Client: What surface does this minibinder cover on its target, a YceI family protein from Actinomycetota?

The target sequence, possibly a single domain, is: MTATTPDVRLAAGLWVAIVDRTSATFTVSNLGFKVVHGRVAVTRGEVEVDRSGIPVGMRAELDLDTVDTGIARRDLDLRKRSLLDVDDHPVMTYTADSITRDSSGWRADGVLTLRGTSCPLVLCGAVLADSTGDAVHVLATATLDRTAVGIRAPSLMIGRTVTITIDAWLAGTVPG

The starting binder is: SKKEKRLMKKELRKVMIKLLQEKVASGEADEDDKEFLKIAEEGDPDSEFDMLVLWVLDIDPEEVEEEEEQ

Computed backbone of the complex, before any changes:
């Protein structure tokens, strides 16, 4: 894992995800031991940084049409109204207006919208040491209780916790 | 093989129903457990319960379809 640099100050302004270099992946347990891995394309990501170099807000959009768990039929099933409801709600969004520092880096206390349902979601992130002045590398994680957005399954078969990992490269819109 | 996958599905289905029944009987089942047990006991092979059995085995439904013998 690339080392983090939690003391790095970012140039003020808007930082925009380089979507071709940004990934969102997730895991969920099956039967308490087996891990399913999936990915969803990030189509938009933005972090606003104030004049003191502190992130103050963020938003992201993910295209659920792109869900890929490595098994094509499962990906089709996930589109169902009872699961991701992709036909009616193809875009998953996250917004946060409160970003604070914690021991592991930065913590966003935001709102996830998925399946037309919103729930609180904490996203914890850190700037990675391979960042440059022009491009910042961020690794962020969240844990989602799938029942908070109405995705139902027996917990014996499908774990309740979906672990989400965002690996993002951000570019500043006002180069310094 | 398809034959092995059909057996795996059949066996896992039995085990999952039994475990859900035990969870309900012990009072530990949540509403989702109860709903999916009800679905499973209705016996529809195209149900969401049976879909989940295949999911946890990483088996495509087409891999367990029986073919007519020639």

Consultant: It covers the target's loop from Arg152 to Ile158, the region from Ile71 to Leu83, and a patch around Leu31 and Lys34. Every complex here is modeled, so structures and binding outcomes are computed rather than measured.

Client: What comes of mutating the binder's glutamate 48 to arginine and phenylalanine 49 to asparagine?

Consultant: The design is predicted to bind worse than the start, which remains the incumbent. Glu48 hydrogen-bonds to target Ser82 and Phe49 rests against target Met157. Neither replacement keeps a stable contact, so either loss could matter.

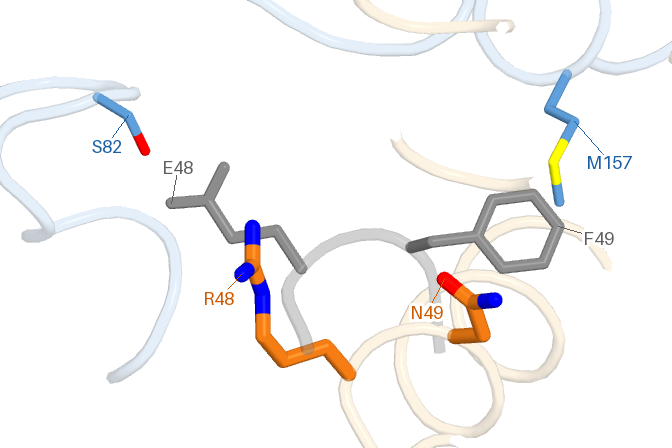
Glutamate 48 to arginine and phenylalanine 49 to asparagine near target Ser82 and Met157, with old side chains gray, new ones orange and target residues blue. These views use one predicted model apiece and draw its polar contacts as dashes; the text goes by what most predictions agree on, which may be fewer bonds.

Client: And valine 53 to alanine with leucine 57 to tyrosine?

Consultant: That is far inferior by the score. Alanine gives up the valine's contact with target Met157, while the bulkier tyrosine only grazes target Leu31, Phe33 and Lys34, apparently offering little in return.

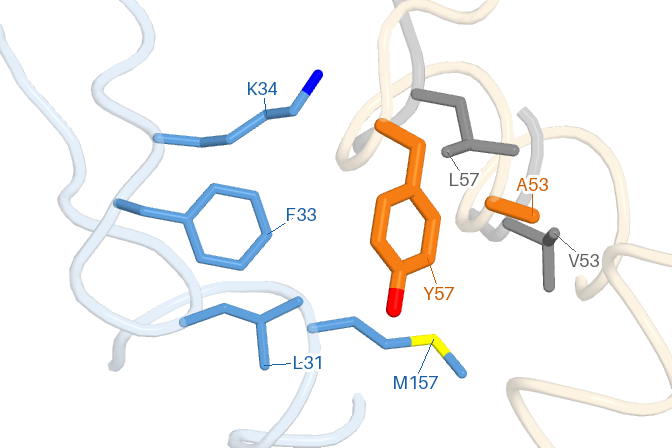
Valine 53 to alanine and leucine 57 to tyrosine, with target Leu31, Phe33, Lys34 and Met157.

Client: How about methionine 16 to isoleucine and valine 56 to leucine?

Consultant: Predicted binding is better, and this becomes the incumbent. In helix 1, Ile16 keeps target Met157 but lets go of Leu31 and Leu156. In helix 3, Leu56 retains target Asn30, Leu31 and a backbone hydrogen bond to Lys34, and also reaches Met157. The longer leucine may fill this nonpolar patch better, though neither mutation is tested alone.

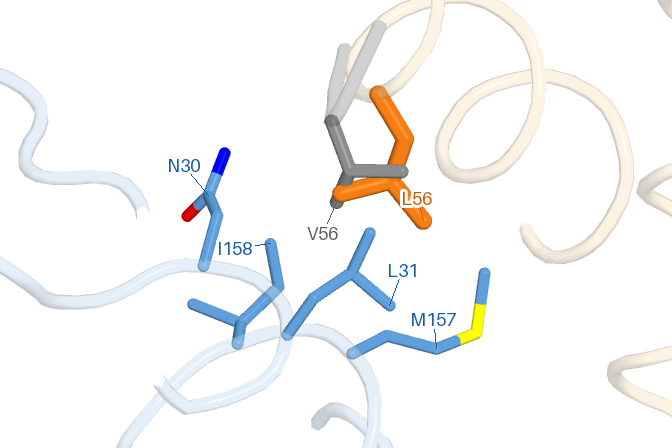
Valine 56 to leucine, with target Asn30, Leu31, Met157 and Ile158.

Client: What about tryptophan 55 to aspartate and aspartate 58 to tyrosine?

Consultant: By the score it is far inferior to the incumbent, and the binder shifts position. Trp55 lies against target Arg74, Asp77, Leu78 and Leu83, hydrogen-bonding to Asp77. Aspartate forms a salt bridge with target Arg73, but forfeits that packing and puts negative charge beside Asp77, both plausible costs. Tyr58 keeps target Ile71 and adds Arg74.

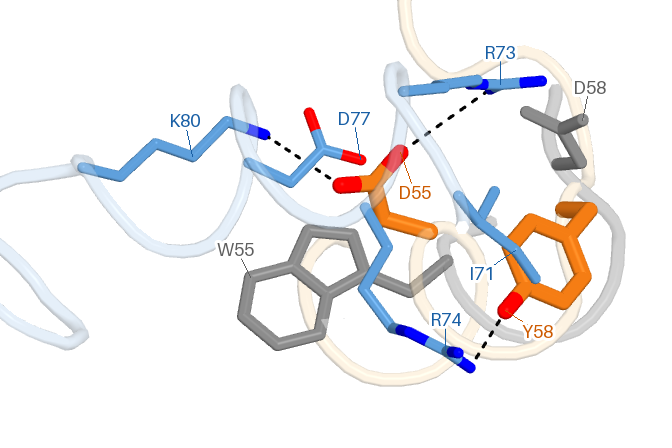
Tryptophan 55 to aspartate and aspartate 58 to tyrosine near target Ile71, Arg73, Arg74 and Asp77, with the old binder overlaid on the new pose.

Client: Leucine 20 to asparagine, with glutamate 31 to isoleucine?

Consultant: This design is predicted to bind much worse. Leu20 sits against target Leu156, which the polar asparagine only brushes. The binder's Glu31 has just a faint contact with target Arg152 to lose, so I suspect position 20.

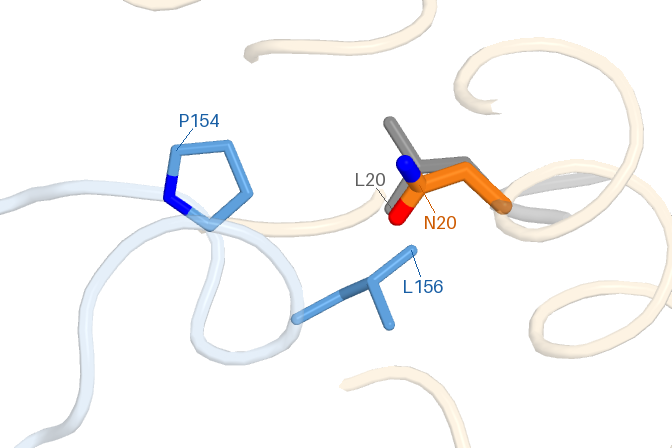
Leucine 20 to asparagine, with target Pro154 and Leu156.

Client: Suppose we mutate glutamate 31 to lysine and aspartate 33 to glutamate?

Consultant: The score is essentially level, so the incumbent stays. Lys31 makes no lasting contact. Glu33 goes beyond the aspartate's light touch, meeting target Pro154 and hydrogen-bonding to the Leu156 backbone, yet the pair brings no net gain.

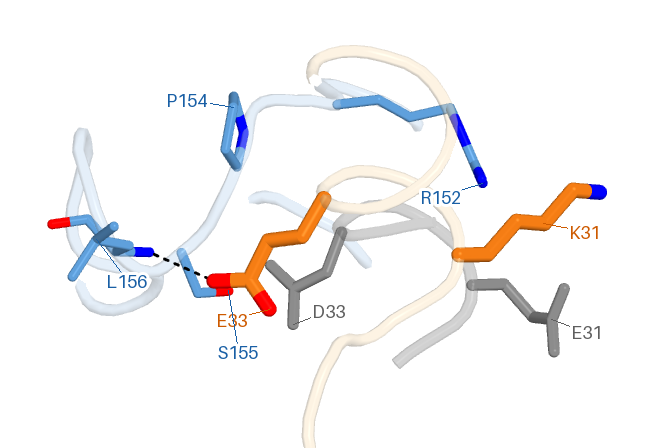
Glutamate 31 to lysine and aspartate 33 to glutamate, with target Arg152, Pro154, Ser155 and Leu156.

Client: And lysine 10 to arginine with aspartate 60 to threonine?

Consultant: It is superior by the score, and both mutations join the incumbent. Position 10 has no stable target contact either way. In the loop after helix 3, Thr60 still leans on target Arg73, while the salt bridge passes from the binder's Asp60 to its Glu62. That arrangement may suit the arginine better, but a contribution from Arg10 remains possible.

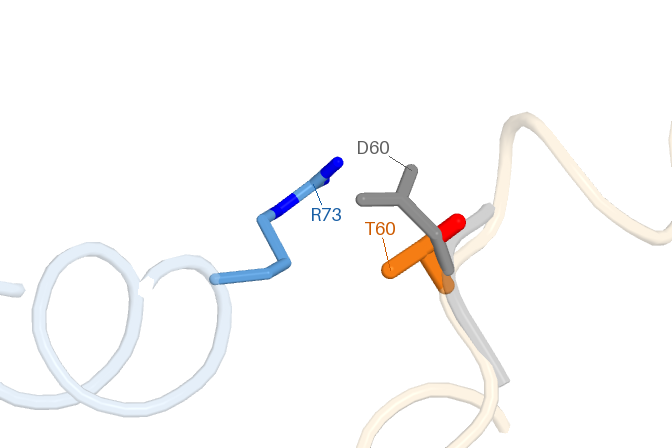
Aspartate 60 to threonine, with target Arg73.

Client: How do isoleucine 16 to alanine and leucine 19 to asparagine fare?

Consultant: Much worse, in predicted binding. Ala16 still meets target Met157 and Asn19 still meets target Leu156, but they offer less nonpolar surface. The binder's Leu20 also loses Leu156, and its Leu56 loses the hydrogen bond to target Lys34, suggesting a looser fit.

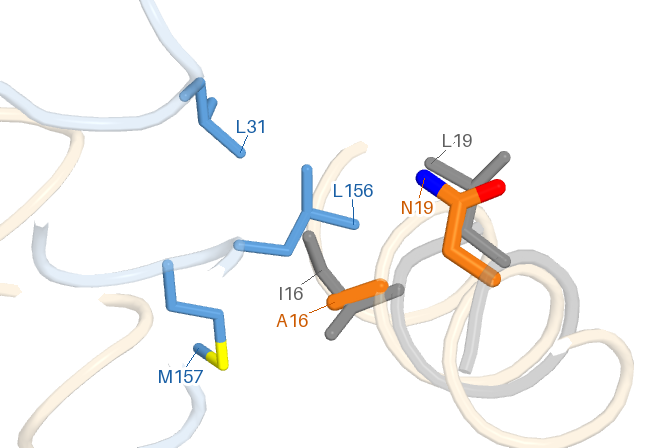
Isoleucine 16 to alanine and leucine 19 to asparagine, with target Leu31, Leu156 and Met157.

Client: Valine 53 to phenylalanine, with proline 61 to methionine?

Consultant: The result is far inferior by the score. Phe53 only skims target Met157, as the incumbent's valine does. Met61 loses the proline's contact with target Arg73, and the binder's Thr60 and Asp58 come away from Arg73 and Ile71, respectively. The rigid proline may hold this loop in shape.

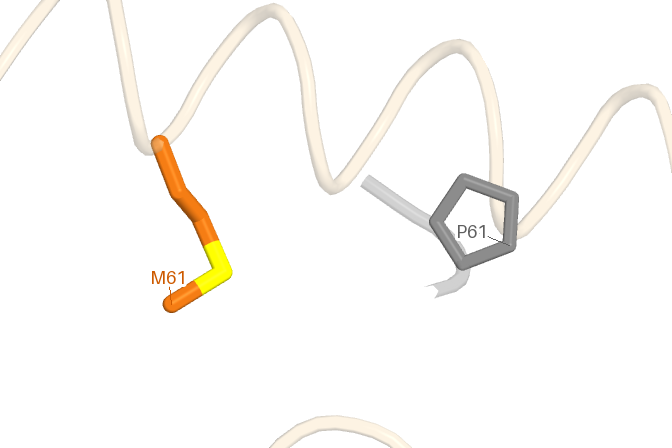
Proline 61 to methionine, with the old binder overlaid on the new pose and no target residue near enough to draw.

Client: What happens with isoleucine 16 to phenylalanine and glutamate 31 to tyrosine?

Consultant: Binding is predicted to be far worse. Phe16 adds target Leu156 to Met157, but the binder's Leu19 loses Leu156 and its Leu56 loses target Leu31. The ring may crowd its neighbors. Tyr31 finds no steady partner on the target.

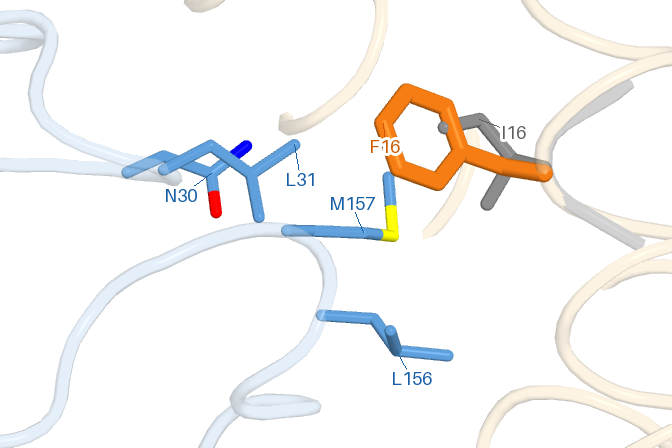
Isoleucine 16 to phenylalanine, with target Asn30, Leu31, Leu156 and Met157.

Client: And leucine 20 to phenylalanine with glutamate 62 to glutamine?

Consultant: This one is inferior by the score, by a wide margin. Phe20 spreads from target Leu156 onto Pro154 and Met157, while the binder's Leu19 loses Leu156. Neutral Gln62 drops the salt bridge to target Arg73. Crowding, lost charge or both could be responsible.

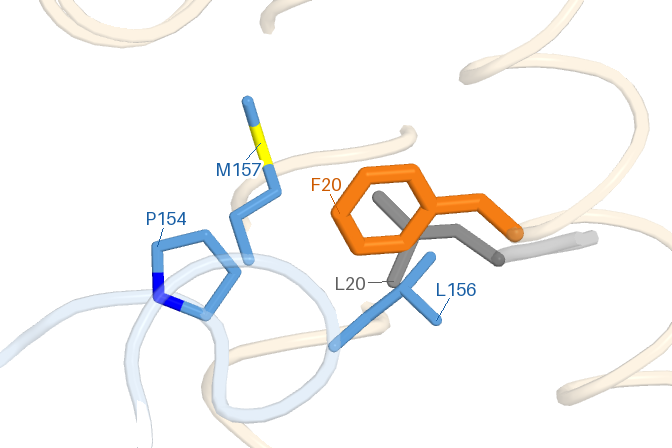
Leucine 20 to phenylalanine, with target Pro154, Leu156 and Met157.

Client: How about isoleucine 16 to leucine and phenylalanine 36 to threonine?

Consultant: It is predicted to bind worse. Leu16 keeps target Met157, although the binder's Leu19 loses target Leu156. In helix 2, Phe36 covers target Arg152, Ala153 and Pro154, whereas the small threonine reaches only Pro154. New hydrogen bonds from binder Asp30 and Asp33 to target Ser155 apparently fail to compensate.

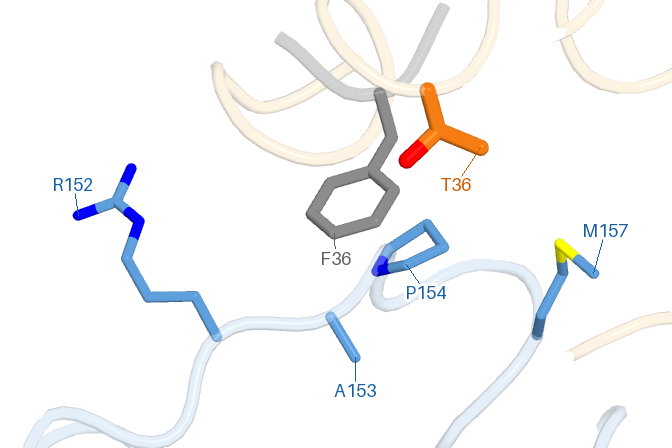
Phenylalanine 36 to threonine, with target Arg152, Ala153, Pro154 and Met157.

Client: Isoleucine 16 to lysine, with glutamate 48 to threonine?

Consultant: By the score, that is greatly inferior. The binder cannot be placed reliably, so its new contacts are unknown. Lysine would bring charge to nonpolar target Met157, and threonine may be too short for the glutamate's hydrogen bond to target Ser82.

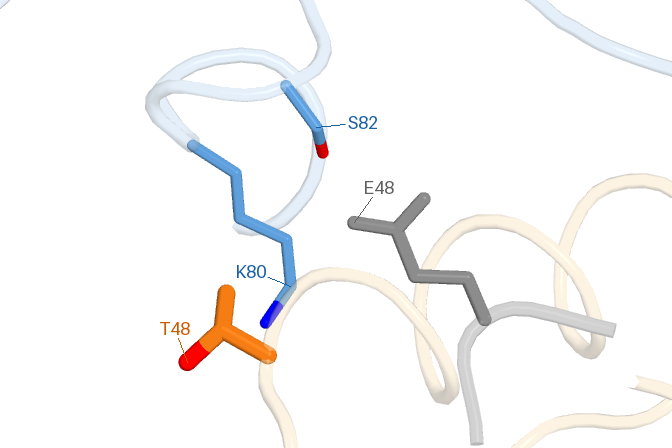
Glutamate 48 to threonine near target Lys80 and Ser82, with the variant overlaid on the earlier pose.

Client: What about aspartate 33 to threonine and tryptophan 55 to glutamine?

Consultant: Predicted binding is far worse, with no trustworthy placement of the binder. Asp33 only brushes the target, so losing the tryptophan's broad contact from target Arg74 to Leu83 is the likelier cause.

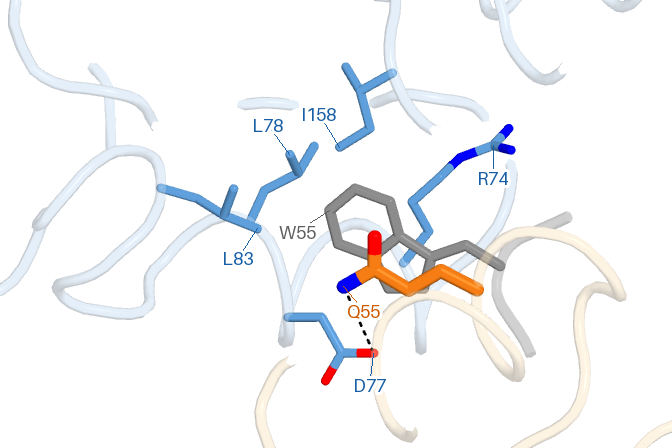
Tryptophan 55 to glutamine, with target Arg74, Asp77, Leu78, Leu83 and Ile158.

Client: And methionine 51 to phenylalanine with glutamate 62 to tyrosine?

Consultant: The design is far inferior by the score. Phe51 keeps target Asp77 and Lys80 and gains Leu83, but the binder's Trp55 loses Leu83 and its hydrogen bond to Asp77, perhaps nudged aside. Tyr62 also gives up the salt bridge to target Arg73.

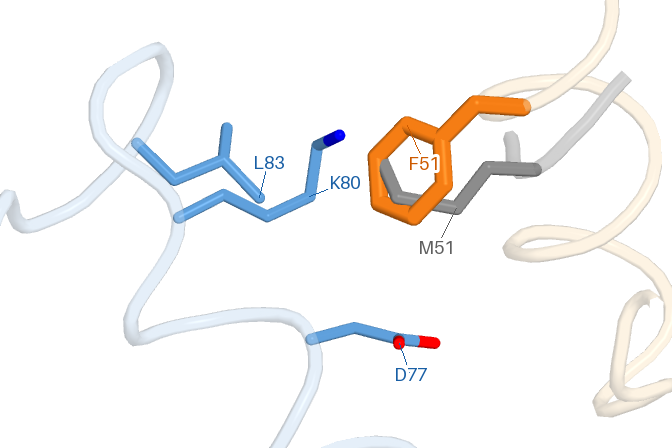
Methionine 51 to phenylalanine, with target Asp77, Lys80 and Leu83.

Client: Which design is best overall?

Consultant: The incumbent, carrying lysine 10 to arginine, methionine 16 to isoleucine, valine 56 to leucine and aspartate 60 to threonine. It is predicted to bind far better than the start, with a confidently modeled interface.

Its sequence is: SKKEKRLMKRELRKVIIKLLQEKVASGEADEDDKEFLKIAEEGDPDSEFDMLVLWLLDITPEEVEEEEEQ

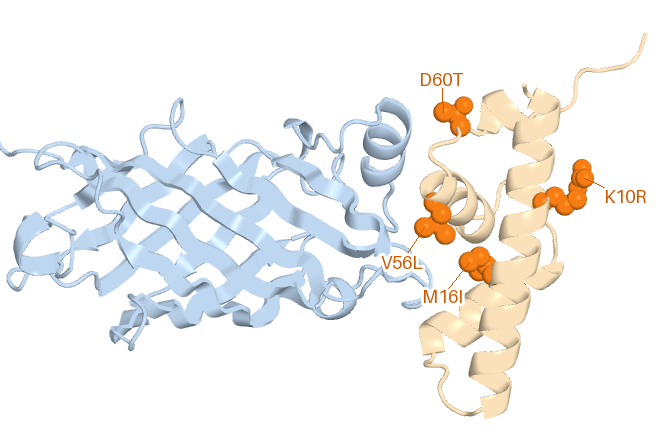
The final complex, with the target pale blue, the binder pale orange and side chains that differ from the start as orange spheres.

Client: So what does this target want from a binder?

Consultant: The predictions favor medium-sized aliphatic side chains around the target's Leu156 and Met157, supplied by binder Ile16, Leu19, Leu20, Leu52 and Leu56. They favor aromatic rings at binder Phe36, over target Arg152 to Pro154, at Phe49, against Met157, and at Trp55, against Arg74, Asp77, Leu78 and Leu83.

Around that core, the best design pairs binder Asp32, Asp58 and Glu62 with target Arg152, Lys34 and Arg73, respectively. Binder Lys23 and Glu48 hydrogen-bond to target Ser155 and Ser82, while Thr60 and Pro61 rest on Arg73.

Because the mutations come in pairs, individual preferences are inferred. Still, the predictions argue against small or polar replacements in the core, removing Pro61 or the charge at 62, and placing rings at binder positions 16, 20 or 51, where added contacts coincide with losses for neighboring residues.